A glutamate on a strand of the target, a nitroreductase family deazaflavin-dependent oxidoreductase from the Terrabacteria group, marked the place where the CDR1 and CDR3 loops of a 124-residue nanobody converged. All structures and binding outcomes described here were computed, and none was checked by experiment.

Target sequence: MGLGSKLRIGWLYTINHSLNRLTGRWARQGSEHFSIVRTVGRKSGKTFETPIIVRPIEGGFVCELTYGPEVNWYRNLVAANGGEIVHNGVTTKIVGLEPMTTAEGIAAFTPFQRRVLRMLKRTHFVKLIAA

Starting nanobody: QVQLVESGGGLVQTGDSLRLSCAASGRSFSRWPLGWFRQAPGKERELVAAINSDGSDTYYADFAKGRFTISRDNAKNMLYLRMSSLKPEDTAVYYCAASLITDTIDEPRYYLYWGQGTQVTVSS

Folding the sequences together gives this model.
Amino acid sequence: MGLGSKLRIGWLYTINHSLNRLTGRWARQGSEHFSIVRTVGRKSGKTFETPIIVRPIEGGFVCELTYGPEVNWYRNLVAANGGEIVHNGVTTKIVGLEPMTTAEGIAAFTPFQRRVLRMLKRTHFVKLIAA
Amino acid sequence: QVQLVESGGGLVQTGDSLRLSCAASGRSFSRWPLGWFRQAPGKERELVAAINSDGSDTYYADFAKGRFTISRDNAKNMLYLRMSSLKPEDTAVYYCAASLITDTIDEPRYYLYWGQGTQVTVSS
Repeated sequence: MGLGSKLRIGWLYTINHSLNRLTGRWARQGSEHFSIVRTVGRKSGKTFETPIIVRPIEGGFVCELTYGPEVNWYRNLVAANGGEIVHNGVTTKIVGLEPMTTAEGIAAFTPFQRRVLRMLKRTHFVKLIAA
Repeated sequence: QVQLVESGGGLVQTGDSLRLSCAASGRSFSRWPLGWFRQAPGKERELVAAINSDGSDTYYADFAKGRFTISRDNAKNMLYLRMSSLKPEDTAVYYCAASLITDTIDEPRYYLYWGQGTQVTVSS
């Protein structure tokens, strides 16, 4: 990972953190642009809520790993083999993860989101498997 | 939620061949890229070979090229590593692992599910 990539990741994290507070409110109000992932901390046992972008598909949700496997919500989901997604005001239990191809993952997103994902060359898609 | 169980390890002599097997259970085996890792005493775990979900692409570490062959049988939910021309430095615990990422099979940090490991010992 080069220096330019580290700086971009840091910048995206800062913007996403600010948006997380706003999008958390919108997700609880049923906004379809953002959702909340609810996880149990792997060390603390506490519940964390993180705004993320997911898209519903048959059997669960698609998520793109913008920040890679090092973010806490992802690691907590992996460690607990699940968690919860709040999307459009509905809480869904997540019981696992499985890989998705880029073609499968992108297809679940809106036309605007697909354009952004392709422009940023995002290729790391996963399925969050609903109970 | 992929469970992986390795088998086929053992004690062999320099120059021998050995085939490791990894039996997988769980849904969607054919979606998961798979890899073999190894860990010698006092060393970090390292990727040996990887194979994408349909078997069309493979990766081999430099020490494995020309000697080891990774393959998979999605109908039987099996992953294999055929090792030939074994050397004492190949002595390690070998692990089967599954990756969550389909387009990058040689990135160890995306391997999430691991078997318990099988010991391979190559004597002089």

Residues are numbered sequentially along each chain, without an antibody numbering scheme. The glutamate, target Glu98, accepted a hydrogen bond from binder Ser28, while binder Trp32 and Leu100 lay against it and its neighbours Leu97 and Pro99. CDR3 also reached a target helix bearing Tyr74 and Val78 and loops bearing Pro69 and His124. Each variant was built on, and compared with, the best design so far, called the template.

## Variant 1: Leu100Ala and Tyr113Gly

With Leu100Ala and Tyr113Gly in CDR3, the nanobody was predicted to bind far more loosely than the starting template. Binder Leu100 had rested against target Tyr74, Leu97, Glu98, Pro99 and Val126, whereas Tyr113 only grazed target Asn81 and Leu97. No reliable pose emerged. Loss of the leucine's packing was a plausible cause, although glycine may also have loosened the loop.

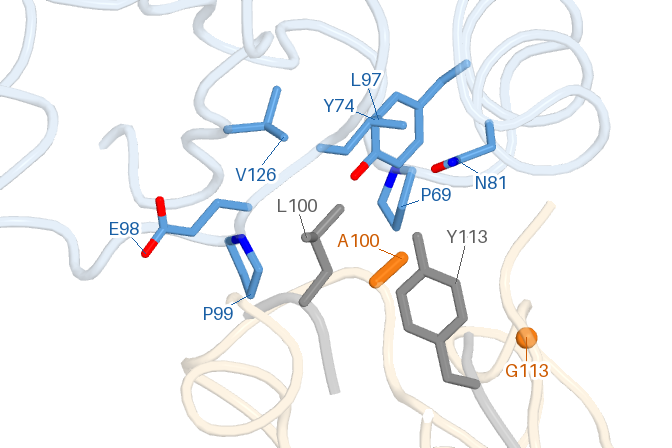
Leu100Ala and Tyr113Gly, with old side chains gray, new ones orange and target residues, including Tyr74, Leu97 and Val126, blue. Only one of the repeated predictions is pictured each time, with dashes for its possible hydrogen bonds; some don't hold up in repeat predictions, and the text doesn't count them.

## Variant 2: Trp32Phe

Consider Trp32Phe in CDR1, which raised the predicted affinity. The smaller ring gave up target Leu97 but stayed against Glu98 and Pro99. Nearby, binder Arg31 gained a salt bridge to target Glu98 and contact with Pro99, although binder Leu100 and Thr102 lost some packing. Phenylalanine may have let CDR1 settle more comfortably along the strand. This variant became the template.

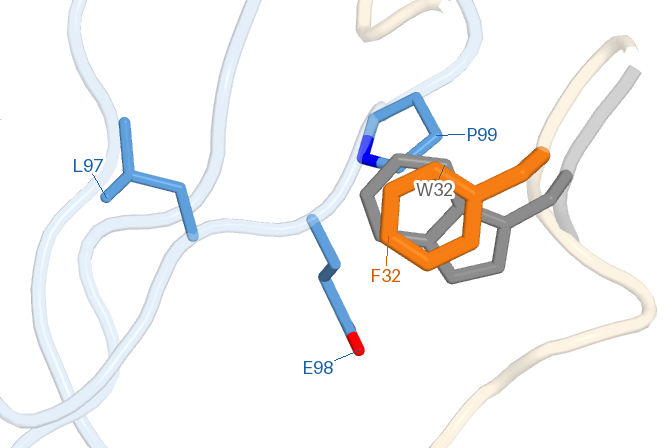
Trp32Phe beside target Leu97, Glu98 and Pro99.

## Variant 3: Tyr113Arg

Tyr113Arg weakened the predicted affinity and was not kept. The arginine preserved the tyrosine's contact with target Val78 and added hydrogen bonds to that residue's backbone and to Asn81. However, binder Leu100 lost its packing against target Leu97 and Glu98, and binder Asp103 its hydrogen bond to His124. The local gains apparently did not repay the disturbance elsewhere.

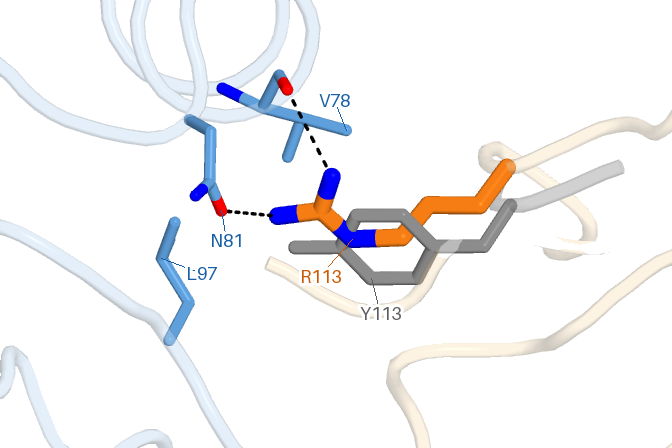
Tyr113Arg with target Val78, Asn81 and Leu97.

## Variant 4: Asp103Glu and Arg109Gly

Following Asp103Glu and Arg109Gly in CDR3, modelled binding was reduced, and the template stood. Binder Asp103 had hydrogen-bonded to target Thr123 and His124; the longer glutamate bonded to target Thr102 and lay against Thr123, while binder Thr104 took up a bond to His124. Binder Arg109 had only skimmed target Pro69 and Glu70, and glycine was similarly peripheral. Lost charge or added flexibility might have mattered, but the substitutions were not separated.

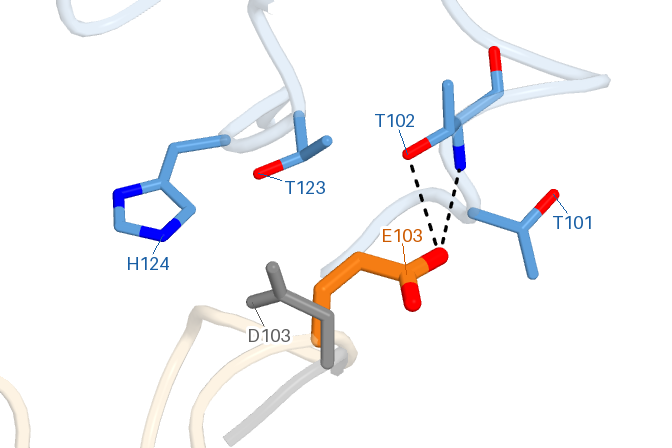
Asp103Glu among target Thr101, Thr102, Thr123 and His124.

## Variant 5: Arg31Ile and Leu112Phe

Introducing Arg31Ile and Leu112Phe lowered predicted binding sharply, and both were discarded. In CDR1, Arg31 had formed salt bridges with target Glu98 and Glu104; in CDR3, Leu112 had fitted against target Tyr74, Arg75 and Val78. Isoleucine cannot pair with acids, and phenylalanine needs more room than leucine, but without a dependable structure neither explanation could be preferred.

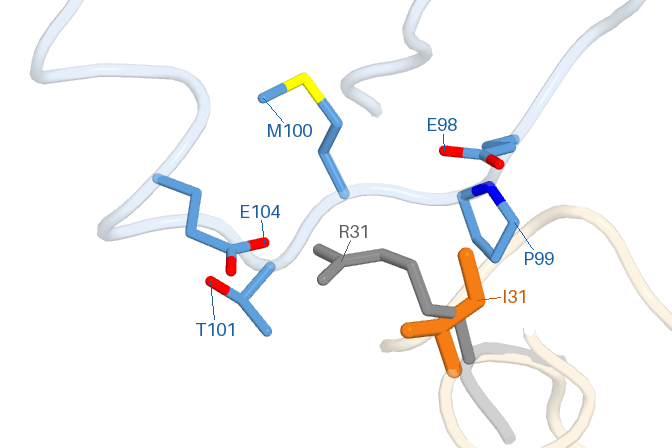
Arg31Ile near target Glu98, Pro99 and Glu104.

## Variant 6: Arg27Met

For Arg27Met in CDR1, computed binding deteriorated relative to the template, which was retained. The arginine had scarcely reached target Ile129, and methionine found no lasting partner. The cost may have been indirect, since the adjacent binder Ser28 lost its hydrogen bond and packing with target Glu98.

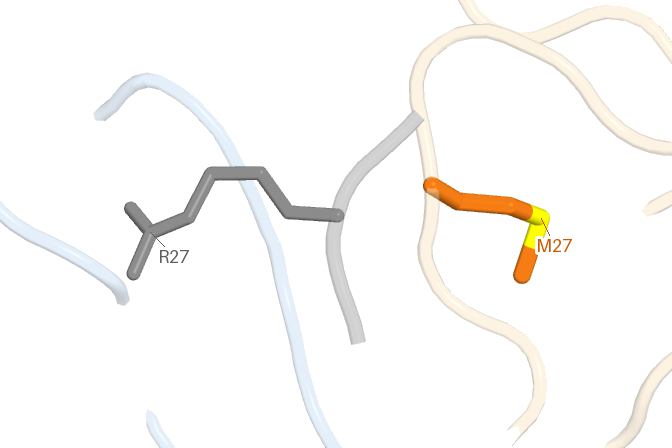
Arg27Met, with the old binder laid onto the new pose and no target residue near enough to draw.

## Variant 7: Arg31Met and Ile101Asn

With Arg31Met and Ile101Asn, the nanobody was predicted to bind about on par with the template, which stayed in place. Methionine surrendered the arginine's salt bridges and only brushed target Glu98 and Pro99. In CDR3, asparagine lay against target His124 as isoleucine had. Either the salt bridges were dispensable or the more polar residue at binder position 101 offset their loss.

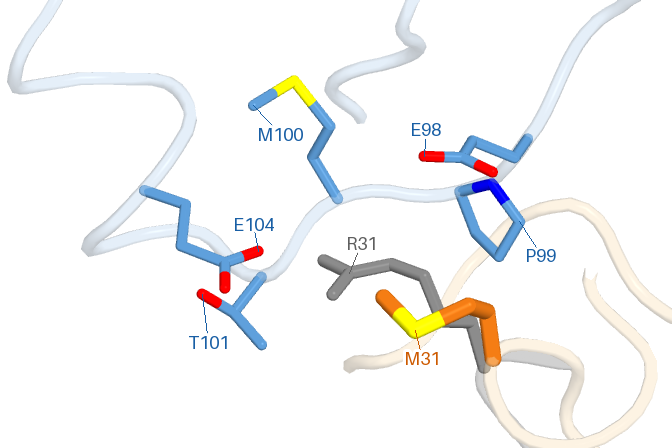
Arg31Met near target Glu98, Pro99 and Glu104.

## Variant 8: Leu100Phe and Tyr110Lys

Consider next Leu100Phe with Tyr110Lys, which greatly lowered the expected affinity and were rejected. Binder Leu100 had contacted target Tyr74, Leu97 and Glu98, and Tyr110, also in CDR3, had covered target Pro69 and His124. The variant could not be placed with confidence. Crowding at the first position, loss of a flat aromatic surface at the second, or both could have been responsible.

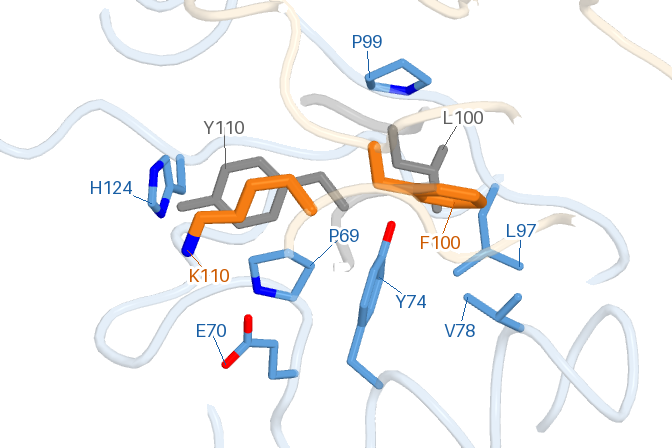
Leu100Phe and Tyr110Lys with target residues including Pro69, Tyr74, Leu97 and His124.

## Variant 9: Leu112Ile and Tyr113Met

Leu112Ile and Tyr113Met together weakened the modelled affinity and were dropped. Isoleucine kept target Tyr74 and Val78 but lost Arg75, while methionine failed to maintain the tyrosine's contact with Val78. Both replacements were hydrophobic, which suggested that shape also mattered along this helix.

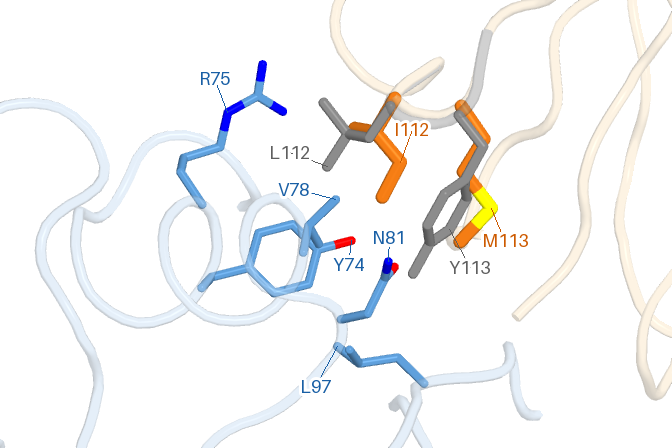
Leu112Ile and Tyr113Met beside target Tyr74, Arg75 and Val78.

## Variant 10: Ser28Ala and Leu112Tyr

Following Ser28Ala and Leu112Tyr, predicted binding was reduced, so neither was carried forward. Alanine still touched target Glu98 but lacked the hydroxyl to hydrogen-bond with it. Tyrosine kept target Tyr74 and Val78, lost Arg75 and bonded to the backbone of Pro69. Binder Arg31 also lost its salt bridge to Glu98, so a poorer hold on that glutamate may have outweighed the new bond.

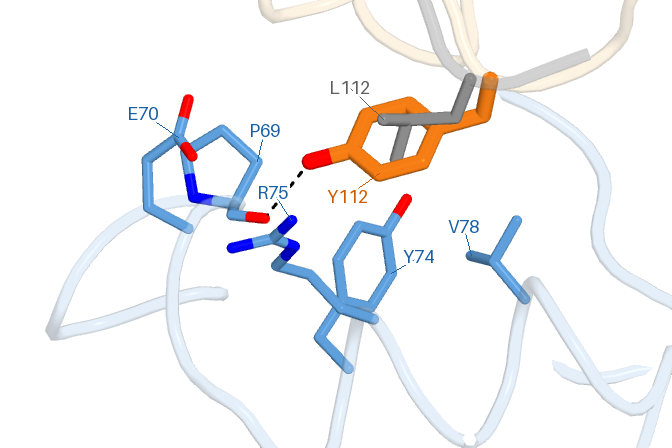
Leu112Tyr with target Pro69, Tyr74, Arg75 and Val78.

## Variant 11: Phe32Arg and Leu100Met

Introducing Phe32Arg and Leu100Met lowered computed binding steeply, leaving the template unchanged. Binder Phe32 and Leu100 had together covered the target strand from Leu97 to Pro99. Flexible side chains, one of them charged, may have been poor replacements for this nonpolar patch, though there was no trustworthy pose to inspect.

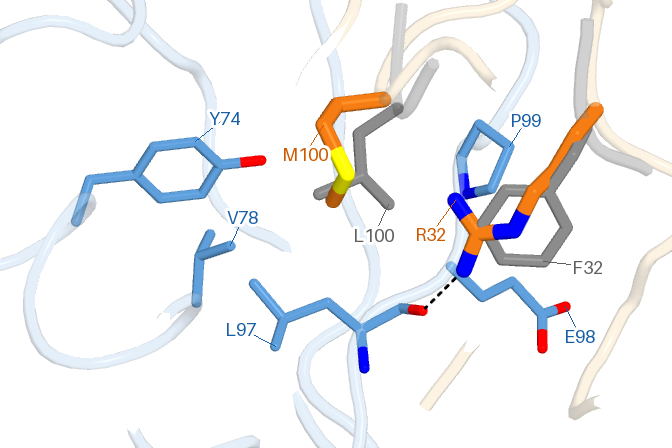
Phe32Arg and Leu100Met near target Tyr74, Leu97, Glu98 and Pro99.

## Variant 12: Phe32Tyr and Tyr110Asn

For Phe32Tyr with Tyr110Asn, predicted binding deteriorated, and the pair was set aside. Binder Tyr32 hydrogen-bonded to the backbone of target Leu97 and kept Pro99, but lost its packing against Glu98. Binder Asn110 lost target His124 and hardly reached Pro69. As in variant 8, removal of the ring at position 110 was a possible cause that was not tested alone.

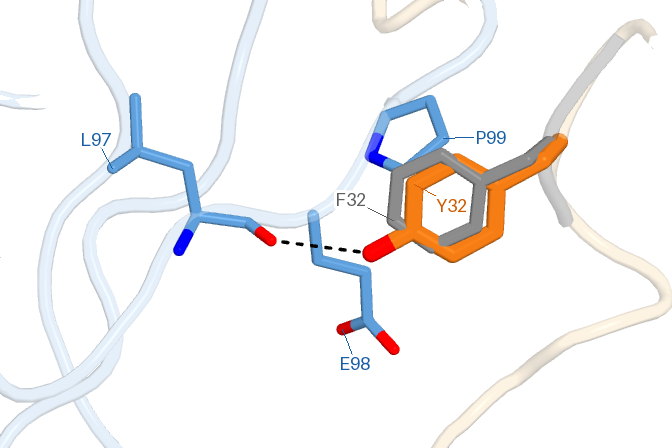
Phe32Tyr beside target Leu97, Glu98 and Pro99.

## Variant 13: Ser99Asp and Leu112Asn

With Ser99Asp and Leu112Asn in CDR3, the nanobody was expected to bind much more loosely, and the template was kept. Binder Ser99 had lightly touched target Pro99, and Leu112 had leaned on the target helix. No convincing pose was found. Aspartate may have brought an unwelcome charge close to the strand, or asparagine may have fitted the helix poorly.

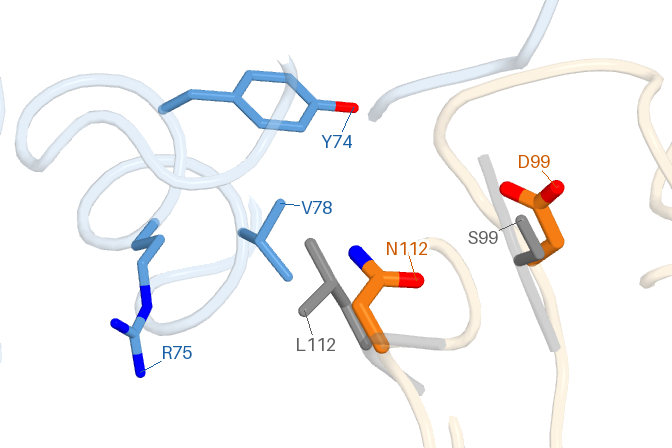
Ser99Asp and Leu112Asn with target Tyr74, Arg75 and Val78.

## Variant 14: Asp103Glu and Thr104Asp

Consider Asp103Glu again, now with Thr104Asp: the predicted affinity was raised. Binder Glu103 once more bonded to target Thr102 and lay against Thr123. Binder Asp104, replacing a threonine with no stable contact, hydrogen-bonded to target His124, and binder Thr102 gained packing against target Met100 and Thr101. A carboxylate is a good partner for histidine, but the contrast with variant 4 could have reflected either the new aspartate or the retained Arg109. Both substitutions entered the template.

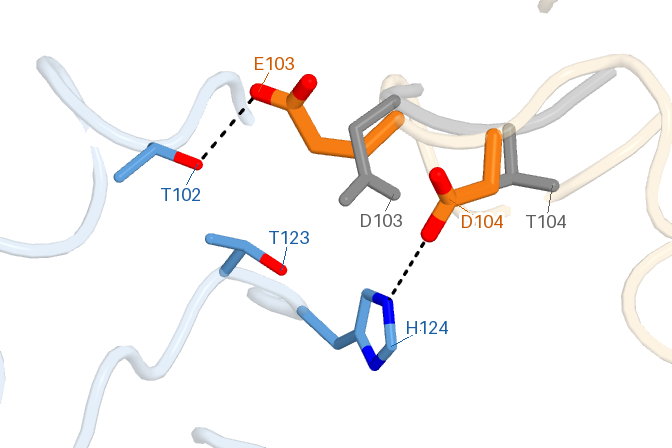
Asp103Glu and Thr104Asp with target Thr102, Thr123 and His124.

## Variant 15: Arg31His and Tyr113Val

Arg31His and Tyr113Val severely weakened the predicted affinity and were not adopted. Histidine maintained none of the arginine's contacts with target Glu98, Pro99 and Glu104. The nanobody took a different pose, in which valine met target Pro99, whereas the tyrosine had met Val78. The shift could not be assigned to either substitution alone.

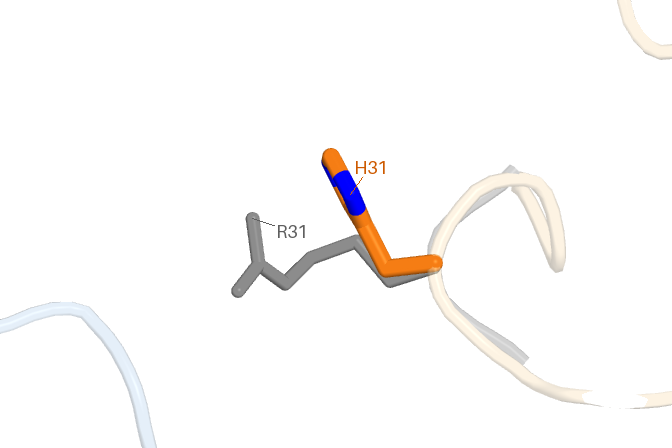
Arg31His, with the old binder superimposed on the new pose and no target residue close enough to show.

## Variant 16: Ile101Thr and Glu107Lys

Following Ile101Thr and Glu107Lys in CDR3, modelled binding was enhanced, and this variant became the template. Threonine preserved the isoleucine's contact with target His124, and binder position 107 had no persistent target contact before or after. Binder Arg109, however, gained a salt bridge to target Glu70. Reversing a nearby charge might have freed the arginine to do so, although threonine could also have contributed.

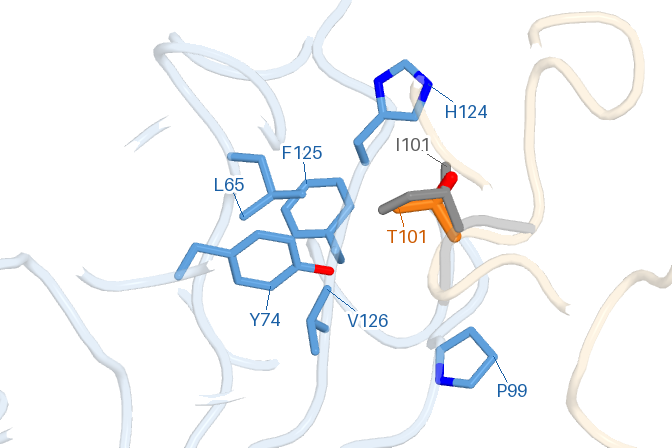
Ile101Thr among target residues including Pro99, His124 and Val126.

## Variant 17: Pro108Glu and Leu112Asp

Introducing Pro108Glu and Leu112Asp in CDR3 raised predicted binding, and both were carried forward. Aspartate retained the leucine's packing against target Tyr74 and Val78 and added a hydrogen bond to Tyr74, whose hydroxyl suits a carboxylate. Binder Pro33 gained target Pro99 and binder Leu100 regained Val126, while binder Thr102 lost some packing. Position 108 made no sustained target contact, but replacing its proline may have relaxed the loop, so the credit remained shared.

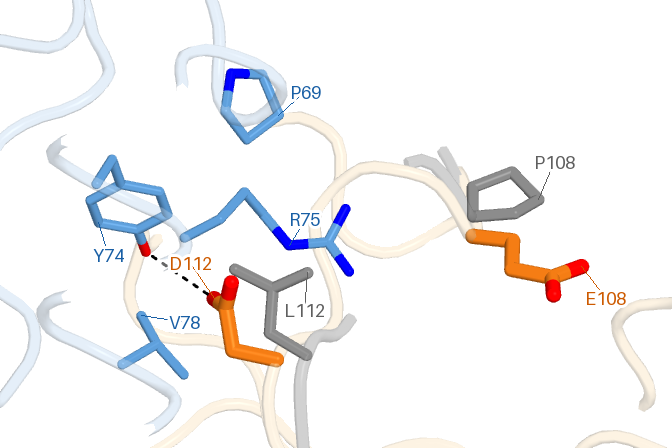
Pro108Glu and Leu112Asp with target Pro69, Tyr74, Arg75 and Val78.

## Variant 18: Leu100Trp

For Leu100Trp, computed binding deteriorated greatly, and leucine was retained. Tryptophan kept target Val126 and reached Leu65, Pro69, Tyr74 and His124, but abandoned Leu97 and Glu98. Binder Pro33 and Arg109 also lost their packing against target Pro99 and Pro69, respectively. The bulky ring probably disturbed the fit along the strand, despite its wider reach.

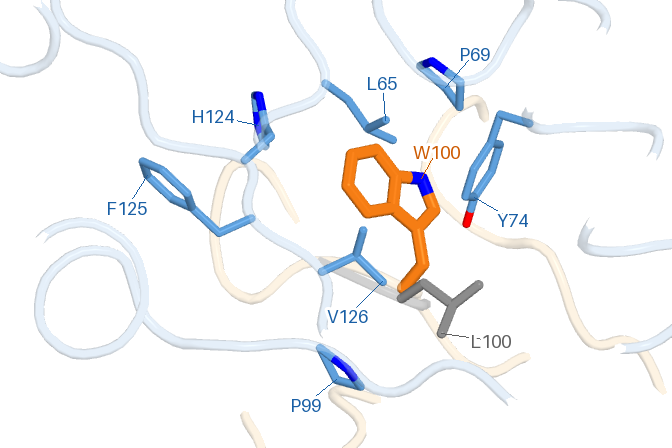
Leu100Trp among target Leu65, Pro69, Tyr74, His124 and Val126.

## The resulting design

The best design overall was variant 17, predicted to bind far better than the starting nanobody. It carried Trp32Phe, Ile101Thr, Asp103Glu, Thr104Asp, Glu107Lys, Pro108Glu and Leu112Asp.

Final sequence: QVQLVESGGGLVQTGDSLRLSCAASGRSFSRFPLGWFRQAPGKERELVAAINSDGSDTYYADFAKGRFTISRDNAKNMLYLRMSSLKPEDTAVYYCAASLTTEDIDKERYYDYWGQGTQVTVSS

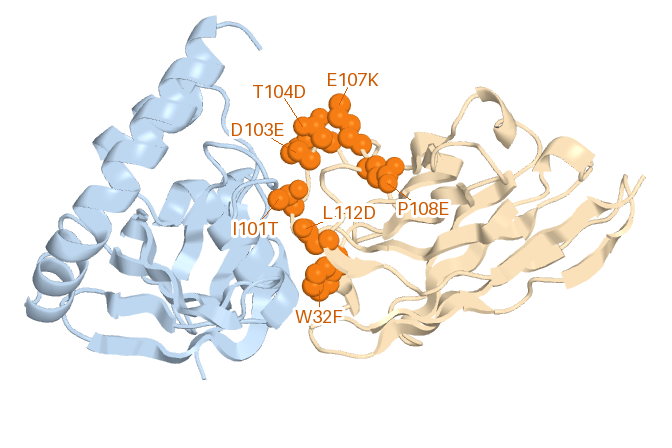
The final complex, with the target pale blue, the binder pale orange and side chains that differ from the start as orange spheres.

Against the target strand from Leu97 to Pro99, the predictions favored nonpolar side chains of moderate size: leucine at binder position 100 and phenylalanine at 32, each preferred to tryptophan in a single substitution. Beside them, binder Ser28 and Arg31 supplied polar partners for target Glu98, although methionine at 31 was tolerated in one pairing.

Around this centre, the favored binder kept aromatic rings at 110, against target Pro69 and His124, and at 113, against Val78. It placed threonine at 101 against target His124, acids at 103, 104 and 112 facing target Thr123, His124 and Tyr74, respectively, and arginine at 109 opposite Glu70. Most of these preferences came from paired substitutions and were correspondingly less certain. The predictions argued against replacing binder Leu100, removing those tyrosine rings, or adding hydrogen bonds at the expense of existing contacts with the target strand.